# Variants of a nanobody against a bacterial DUF2489 protein

The target was a bacterial protein containing a DUF2489 domain. Its binding site was a largely helical surface that combined acidic side chains with an accessible tryptophan. All structures and changes in binding described here were predicted by computer, with no laboratory measurement.

Target sequence: MKMRHKEYIEKQRKRAANVAIGMLDGSIHYLEGAIELSSLRFEVGLPEDDKDFLAFTGVASEVDHLPIGAPRQYWSQEALYRHEPEIQQSIRWAKKISLSECKSIVARFNA

Starting nanobody (VHH): QVQLVESGGALVQPGGSLRLSCAASGFTFSISSMRWYRQAPGKEREWVAGIYLIGGDKSYEDSVEGRFTISRDDARNTVYLQMNSLKPEDTAVYYCAAKEKSRSGRTYLYWGQGTQVTVSS

Folding the sequences together gives this model.
């Protein structure tokens, strides 16, 4: 692996750890963080089937019909209001099924 | 390919009960969750209830909690919505929706055609 590529991977791994830390301490919206971790799956120099990142691909896919993050700007205020209960239930579910993988990402890359 | 067929919608009086069914067929991968939405004329579609097959959670919108129950029969690939203590404001077309998730994590959302529920005195 070339030196420049290795430095890029290390940056992405640090970003993943920071996102996961923010998801754990509440400074990052859990579903927004899950979507970001899902996209980082291809950037962290791991097999595509890495169990920790696949968990967040599953969360991101499960909620991709909801207005989370930047897509919220395209939704009317009434539609956002009507979807907020589902978003809140989705956060509870997402934490239940992925919190250990979130902690694993911190442990693997926050050193 | 994937089909969701709702049934059980009817005209009922306030205080009545209905049980909606949603039969799923034609999926290639596992269903990860199933949901009920409803849409009254001229209004935005709204979420009513959901069941996550991963984790087993059931959840409900506040106005139906305690009155509606979502359940699943894996043997028949069918999801139900038991609706008790029905009110005129529950009048809507009820849609079943399902997420199908491949092992690679890619998902697709499928919708049924809907079943009409009318609560009127």

Numbering runs sequentially along each chain, without an antibody scheme. At the start, the binder's first binding loop, CDR1, met target E62 and E86. CDR2 lay against target E62, S90, W93 and K96, CDR3 covered target S61 to H65, and the framework reached target R82 to Q89. Every change was made in the binder, and each variant was compared with the reference, the best design up to that point.

## 1. G105D

Binder G105, in CDR3, only grazed target T57 and S61. With aspartate there, the variant was a far better predicted binder and became the reference.

D105 itself scarcely reached target D64, but the pose shifted. Binder Y52 gained packing and a backbone hydrogen bond at target S90, while target E62 gained a bond from the binder's L53 backbone and lost one from its S32. The benefit probably came from this repositioning.

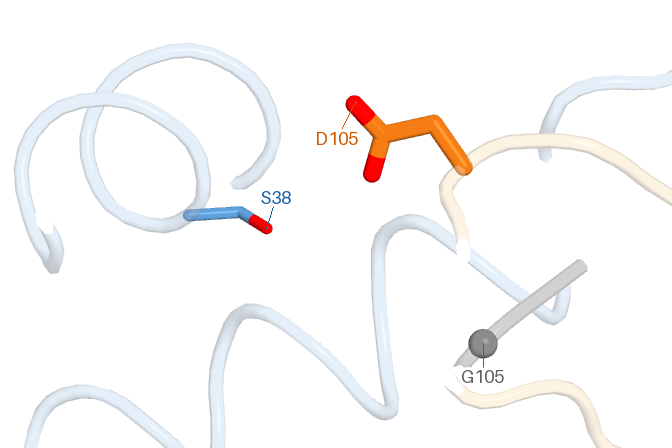
G105D near target S38, with the old binder laid onto the new pose, the old side chain gray, the new one orange and the target blue. In every panel, a dashed line is a polar contact in that particular model; a bond that most other predictions lack is treated as absent in the text.

## 2. L53H and D57W

In CDR2, the L53 backbone hydrogen-bonded to target E62, while D57 rested on target W93 and K96 and formed a salt bridge with the lysine. Changing both gave a far poorer predicted binder, and neither change was kept.

No reliable pose emerged. Tryptophan cannot replace a salt bridge, which may explain the loss, but either change could have been responsible.

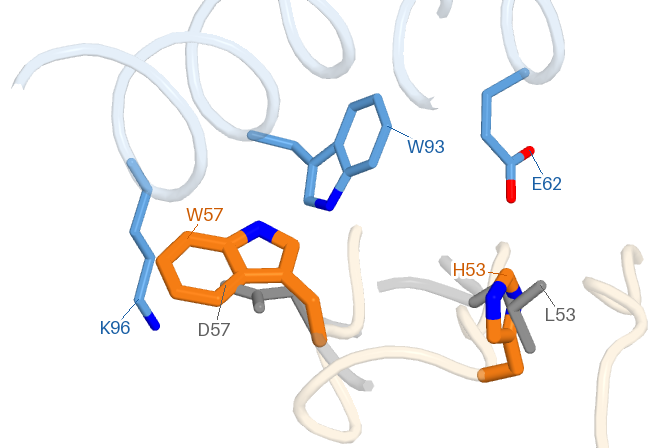
L53H and D57W laid onto the earlier pose, with target E62, W93 and K96.

## 3. D105G and T107S

Binder D105 lightly brushed target D64, and T107 packed against it. Restoring glycine and shortening threonine to serine produced a better predicted binder, which became the reference.

G105 now made a backbone-to-backbone hydrogen bond with target S61, and the backbones of binder S107 and R103 bonded to target D64 and R41, respectively. Binder I54 left target G58, and K99 lost its bond to target H65. This variant differed from the start only by T107S, so that change accounted for its advantage over the start. Removing a methyl group may have let the CDR3 backbone settle closer.

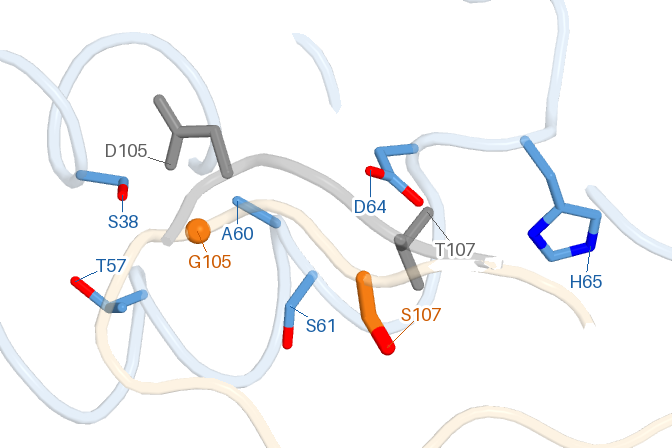
D105G and T107S with target S38, T57, A60, S61, D64 and H65.

## 4. I54W

In CDR2, I54 packed against target I97, and its backbone bonded to target W93. Tryptophan made the nanobody a much poorer predicted binder, so isoleucine stayed.

W54 lay on target G58, E62 and W93, but the original contacts disappeared and binder Y52 lost part of its hold on target S90. The large ring seemed to fit only at its neighbors' expense.

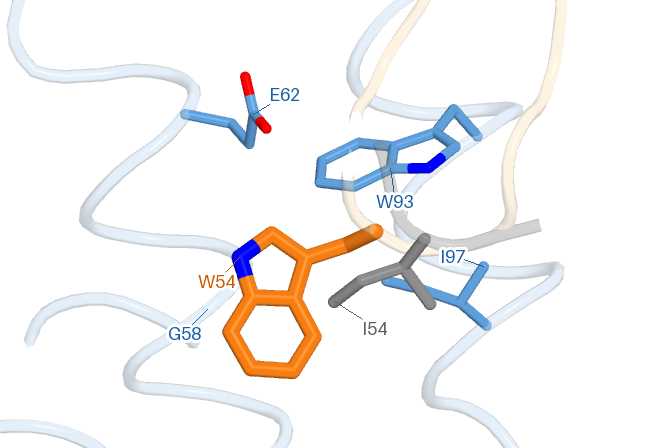
I54W with target G58, E62, W93 and I97.

## 5. Y52N

Binder Y52 lay against target E62, S90 and W93 and hydrogen-bonded to S90. The asparagine variant was a far poorer predicted binder and was set aside.

It could not be placed on the target with confidence. Asparagine can form hydrogen bonds, but probably lacked the reach and broad packing surface of the ring.

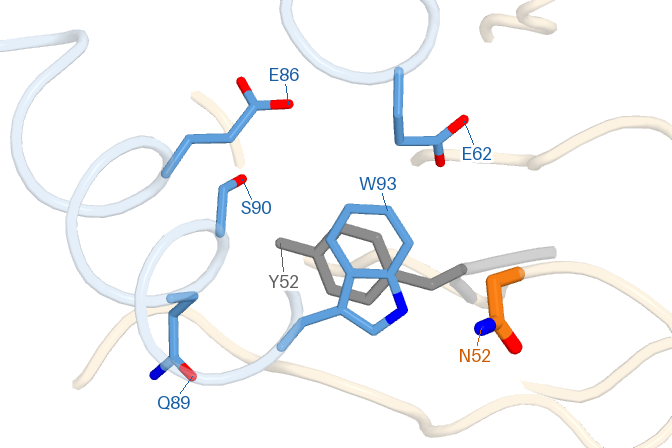
Y52N laid onto the earlier pose, with target E62, E86, Q89, S90 and W93.

## 6. K99L and S107Q

In CDR3, K99 formed a salt bridge with target D64, bonded to the target's S61 backbone and lay along its E62 and H65. The binder's S107 backbone bonded to target D64. Together, the changes yielded a far poorer predicted binder and were dropped.

L99 kept only the packing on target H65. Q107 added contacts with target S61 and D64, but binder R103 and G105 lost their backbone bonds, and E46 its salt bridge to target R82. Removing a positive charge beside acidic residues was a plausible cost, though the two effects could not be separated.

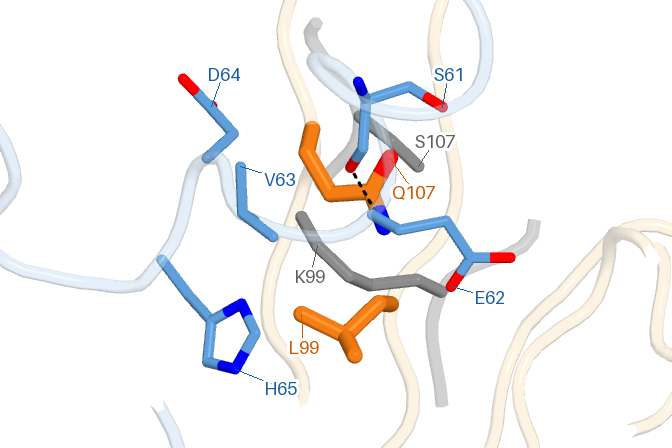
K99L and S107Q with target S61, E62, V63, D64 and H65.

## 7. S33E and D57R

Binder S33, in CDR1, hydrogen-bonded to target E62, and binder D57 paired with target K96 while touching W93. This variant was a much poorer predicted binder, and the reference stood.

Its pose was uncertain. Each change would bring like charges together, glutamate beside target E62 and arginine beside target K96, so repulsion at either place could have contributed.

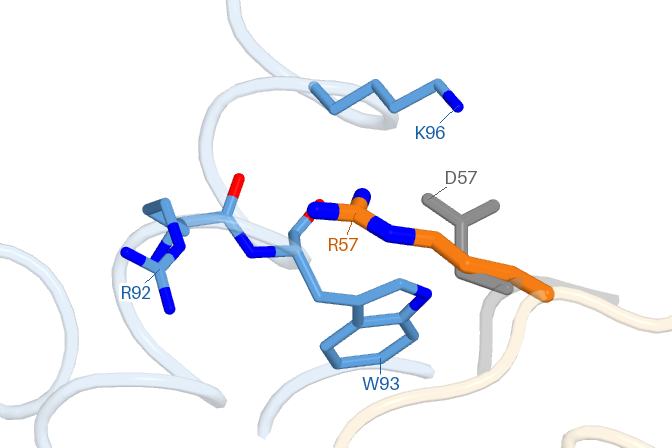
D57R laid onto the earlier pose, with target R92, W93 and K96.

## 8. R106K

Binder R106 made only glancing contact with target S61 and D64. With lysine, the nanobody was about as good a predicted binder as before, and arginine was retained.

K106 skimmed the same residues, while binder E44 came near the like-charged target E78. A charge-preserving swap at such a loose contact apparently mattered little.

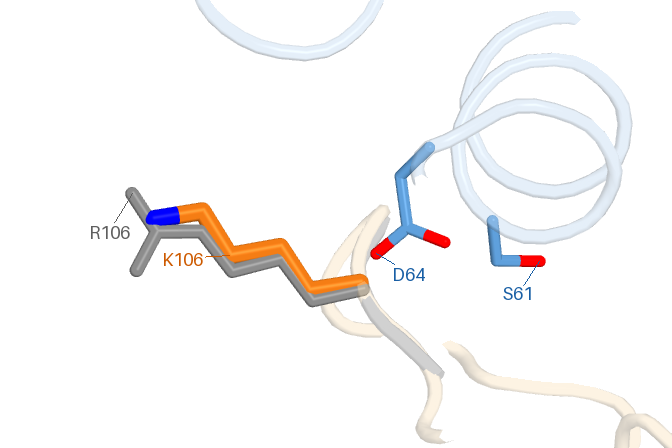
R106K with target S61 and D64.

## 9. S102T

In CDR3, S102 was just within reach of target T57 and S61. Threonine gave a far poorer predicted binder and was not adopted.

T102 had no consistent target contact. Binder S32 and S107 gained hydrogen bonds, but Y52 lost its bonding and packing with target S90. The branched side chain may have altered the loop and thereby the seating of the whole binder.

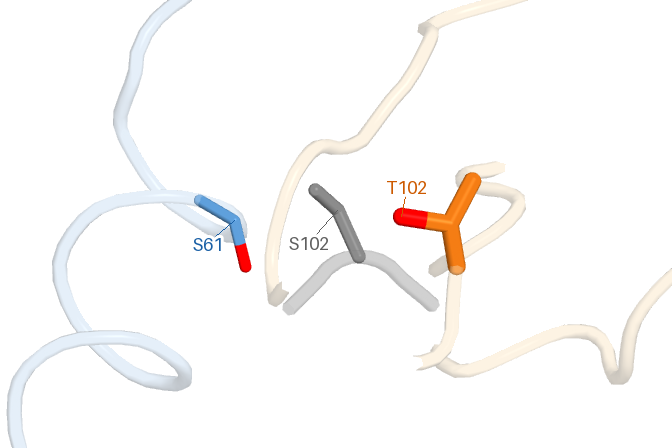
S102T with target S61.

## 10. S107I

Binder S107 held target D64 through a backbone hydrogen bond. Isoleucine made for a far poorer predicted binder, so serine remained.

No dependable pose was available to inspect. Like the earlier threonine, isoleucine branches next to the backbone, which may have hindered the loop's approach.

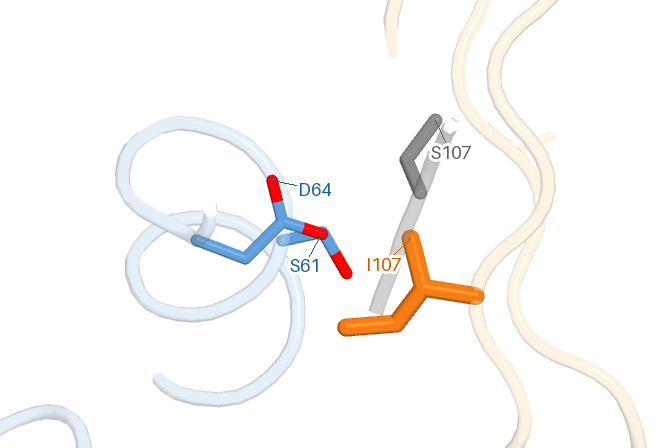
S107I with target S61 and D64.

## 11. Y52S

Binder Y52 still packed among target E62, S90 and W93, with hydrogen bonding to S90. The serine variant was a much poorer predicted binder and was discarded.

As with asparagine, its placement was unresolved. A hydroxyl on a short side chain was apparently no substitute for an aromatic ring.

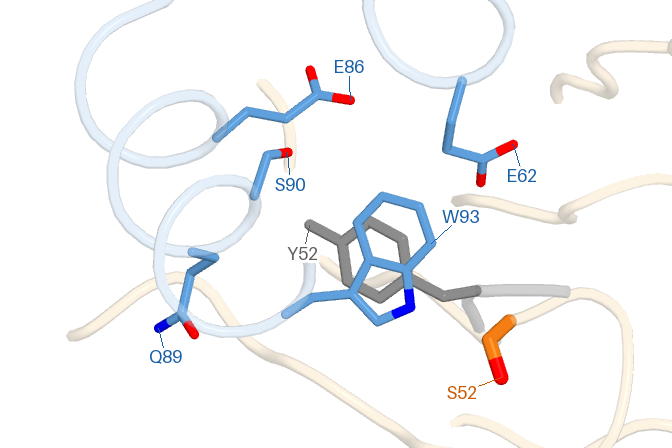
Y52S laid onto the earlier pose, with target E62, E86, Q89, S90 and W93.

## 12. I31S

In CDR1, I31 had no lasting contact with the target. Serine made the nanobody a better predicted binder, and the change was carried into the reference.

S31 did not engage the target either, although binder I54 regained its packing on target G58. An indirect effect on the neighboring loop was possible, but the contacts did not clearly explain the gain.

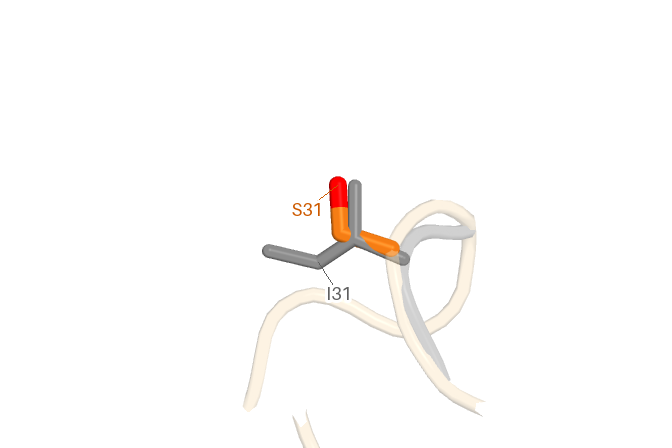
I31S, with no target residue close enough to be drawn.

## 13. S102Y

Binder S102 again sat at the fringe of target T57 and S61. The tyrosine variant was a poorer predicted binder and was not kept.

Y102 found no steady partner, and adjacent R103 lost its backbone bond to target R41 and its packing on target L54. The smaller threonine had cost more on the previous reference, so loop shape seemed a likelier explanation than size alone.

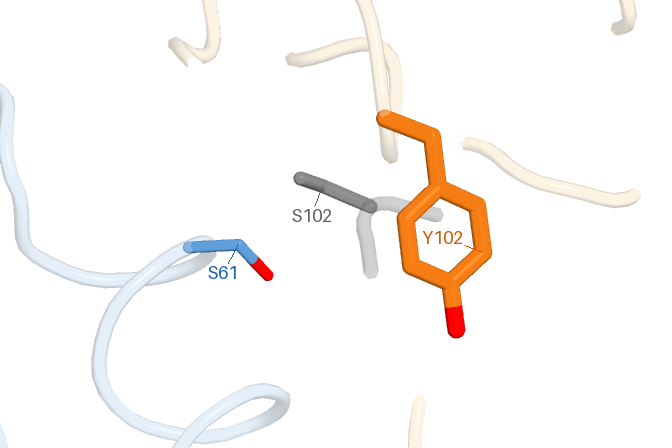
S102Y with target S61.

## 14. S107I

This change was now made with S31 present, again replacing the serine whose backbone bonded to target D64. The result was a far poorer predicted binder, leaving the reference unchanged.

This time a pose could be read. I107 merely brushed target S61 and D64, without the backbone bond, and binder R103 withdrew from target R41 and L54. This supported the inference that a small residue here let CDR3 lie close.

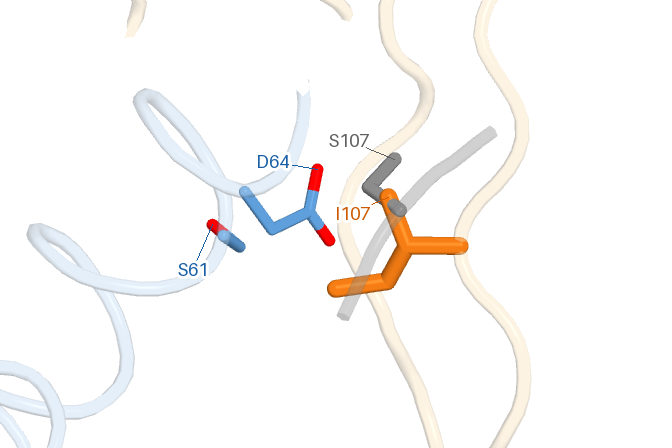
S107I with target S61 and D64.

## 15. Y52F

Binder Y52 hydrogen-bonded to target S90 and rested against S90 and W93. Phenylalanine, which lacks the hydroxyl, gave a roughly equivalent predicted binder, and the reference kept tyrosine.

F52 preserved the packing without the hydrogen bonds, while binder I54 slipped off target G58. Set beside the asparagine and serine variants, this suggested that the ring supplied most of the position's value.

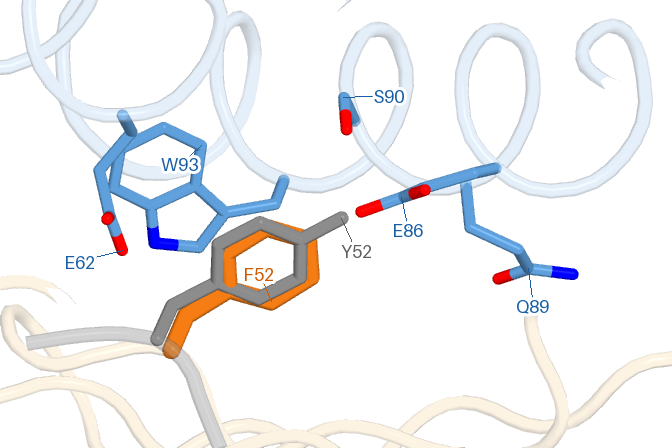
Y52F with target E62, E86, Q89, S90 and W93.

## 16. K99T and R106T

Binder K99 engaged target S61, E62, D64 and H65, whereas R106 only grazed target S61 and D64. With threonine at both positions, the variant was a far poorer predicted binder and was set aside.

T99 hardly reached target S61 and H65, and T106 had no stable contact. Binder R35 and K101 picked up contacts with target H65 and S61, respectively, but R103 lost its hold. The missing lysine was the likelier cause, although this pair did not isolate it.

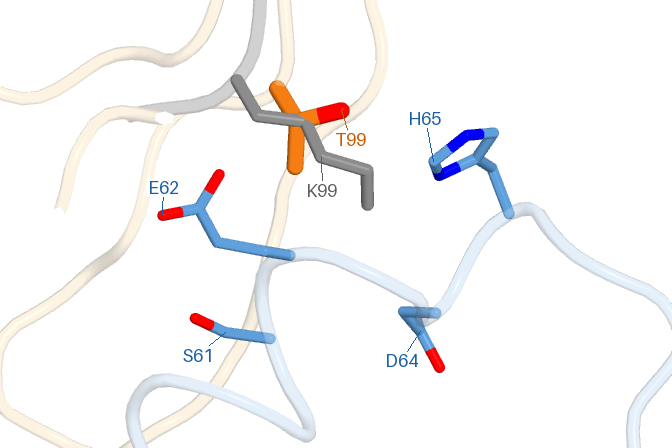
K99T with target S61, E62, D64 and H65.

## 17. K99Y

Here binder K99, with its salt bridge to target D64 and bond to the target's S61 backbone, was changed alone. A far poorer predicted binder resulted, so lysine stayed.

Y99 packed on target H65 but made neither polar interaction. Binder Y37 and R103 also lost their bonds to target H65 and R41, respectively. As the leucine and threonine variants had hinted, this acidic patch appeared to favor a long, positively charged side chain.

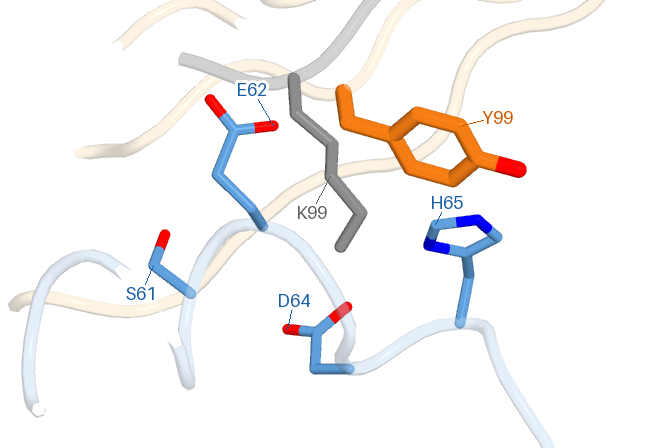
K99Y with target S61, E62, D64 and H65.

## 18. G105V

Binder G105 was hydrogen-bonded to target S61, backbone to backbone. Valine produced a poorer predicted binder and was not carried forward.

V105 made no regular target contact, and binder Y37 and R103 lost hydrogen bonds. Valine's branching may have restricted the loop's shape. Glycine was not always preferred, however, since aspartate had helped alongside T107 in a shifted pose.

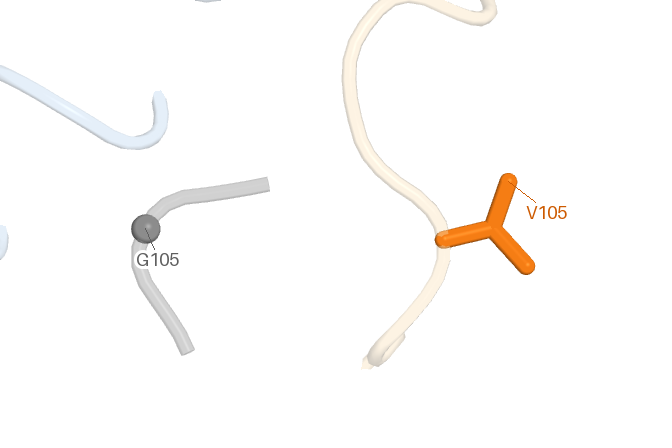
G105V, with the old binder laid onto the new pose and no target residue close enough to be drawn.

## 19. R106Y

Binder R106 remained loosely beside target S61 and D64. The tyrosine variant was neither a better nor a poorer predicted binder, and the reference held.

Y106 packed against target D64, and binder S107 against target S61, without evident benefit. With lysine also tolerated, this position seemed to depend little on side-chain chemistry.

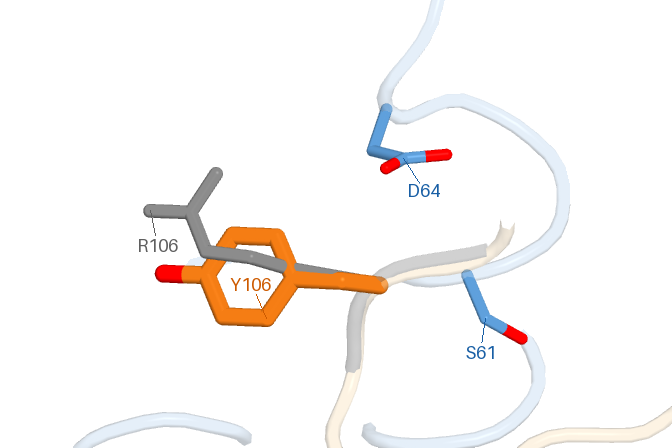
R106Y with target S61 and D64.

## The final design and what this target wants

Variant 12 ranked highest overall. It differed from the start by I31S and T107S and was a far better predicted binder, with a confidently modelled interface.

Final sequence: QVQLVESGGALVQPGGSLRLSCAASGFTFSSSSMRWYRQAPGKEREWVAGIYLIGGDKSYEDSVEGRFTISRDDARNTVYLQMNSLKPEDTAVYYCAAKEKSRSGRSYLYWGQGTQVTVSS

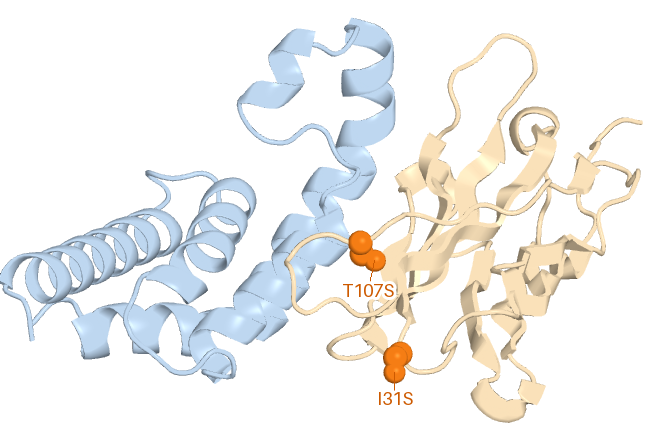
The whole final complex, with the target pale blue, the binder pale orange and the side chains that differ from the start as orange spheres.

The predictions favored a binder that matched the target's charges and covered its tryptophan. The clearest preferences were lysine at binder position 99, facing target D64, and an aromatic ring at 52, against target S90 and W93. Isoleucine suited binder position 54 better than tryptophan. Binder S33 and D57 complemented target E62 and K96, though neither was changed alone. Binder R35, Y37, E46 and W47 also carried modelled contacts along target R82 to Q89, but were never varied.

In CDR3, the predictions favored serine at 102 and 107, together with glycine at 105, apparently so that the loop's backbone could bond to target R41, S61 and D64. Binder position 106 was tolerant, and in CDR1 serine was preferred to isoleucine at 31 for unclear reasons. The results argued against short polar residues at binder position 52, uncharged ones at 99, branched ones at 102, 105 or 107 and, less certainly, like charges facing target E62 or K96.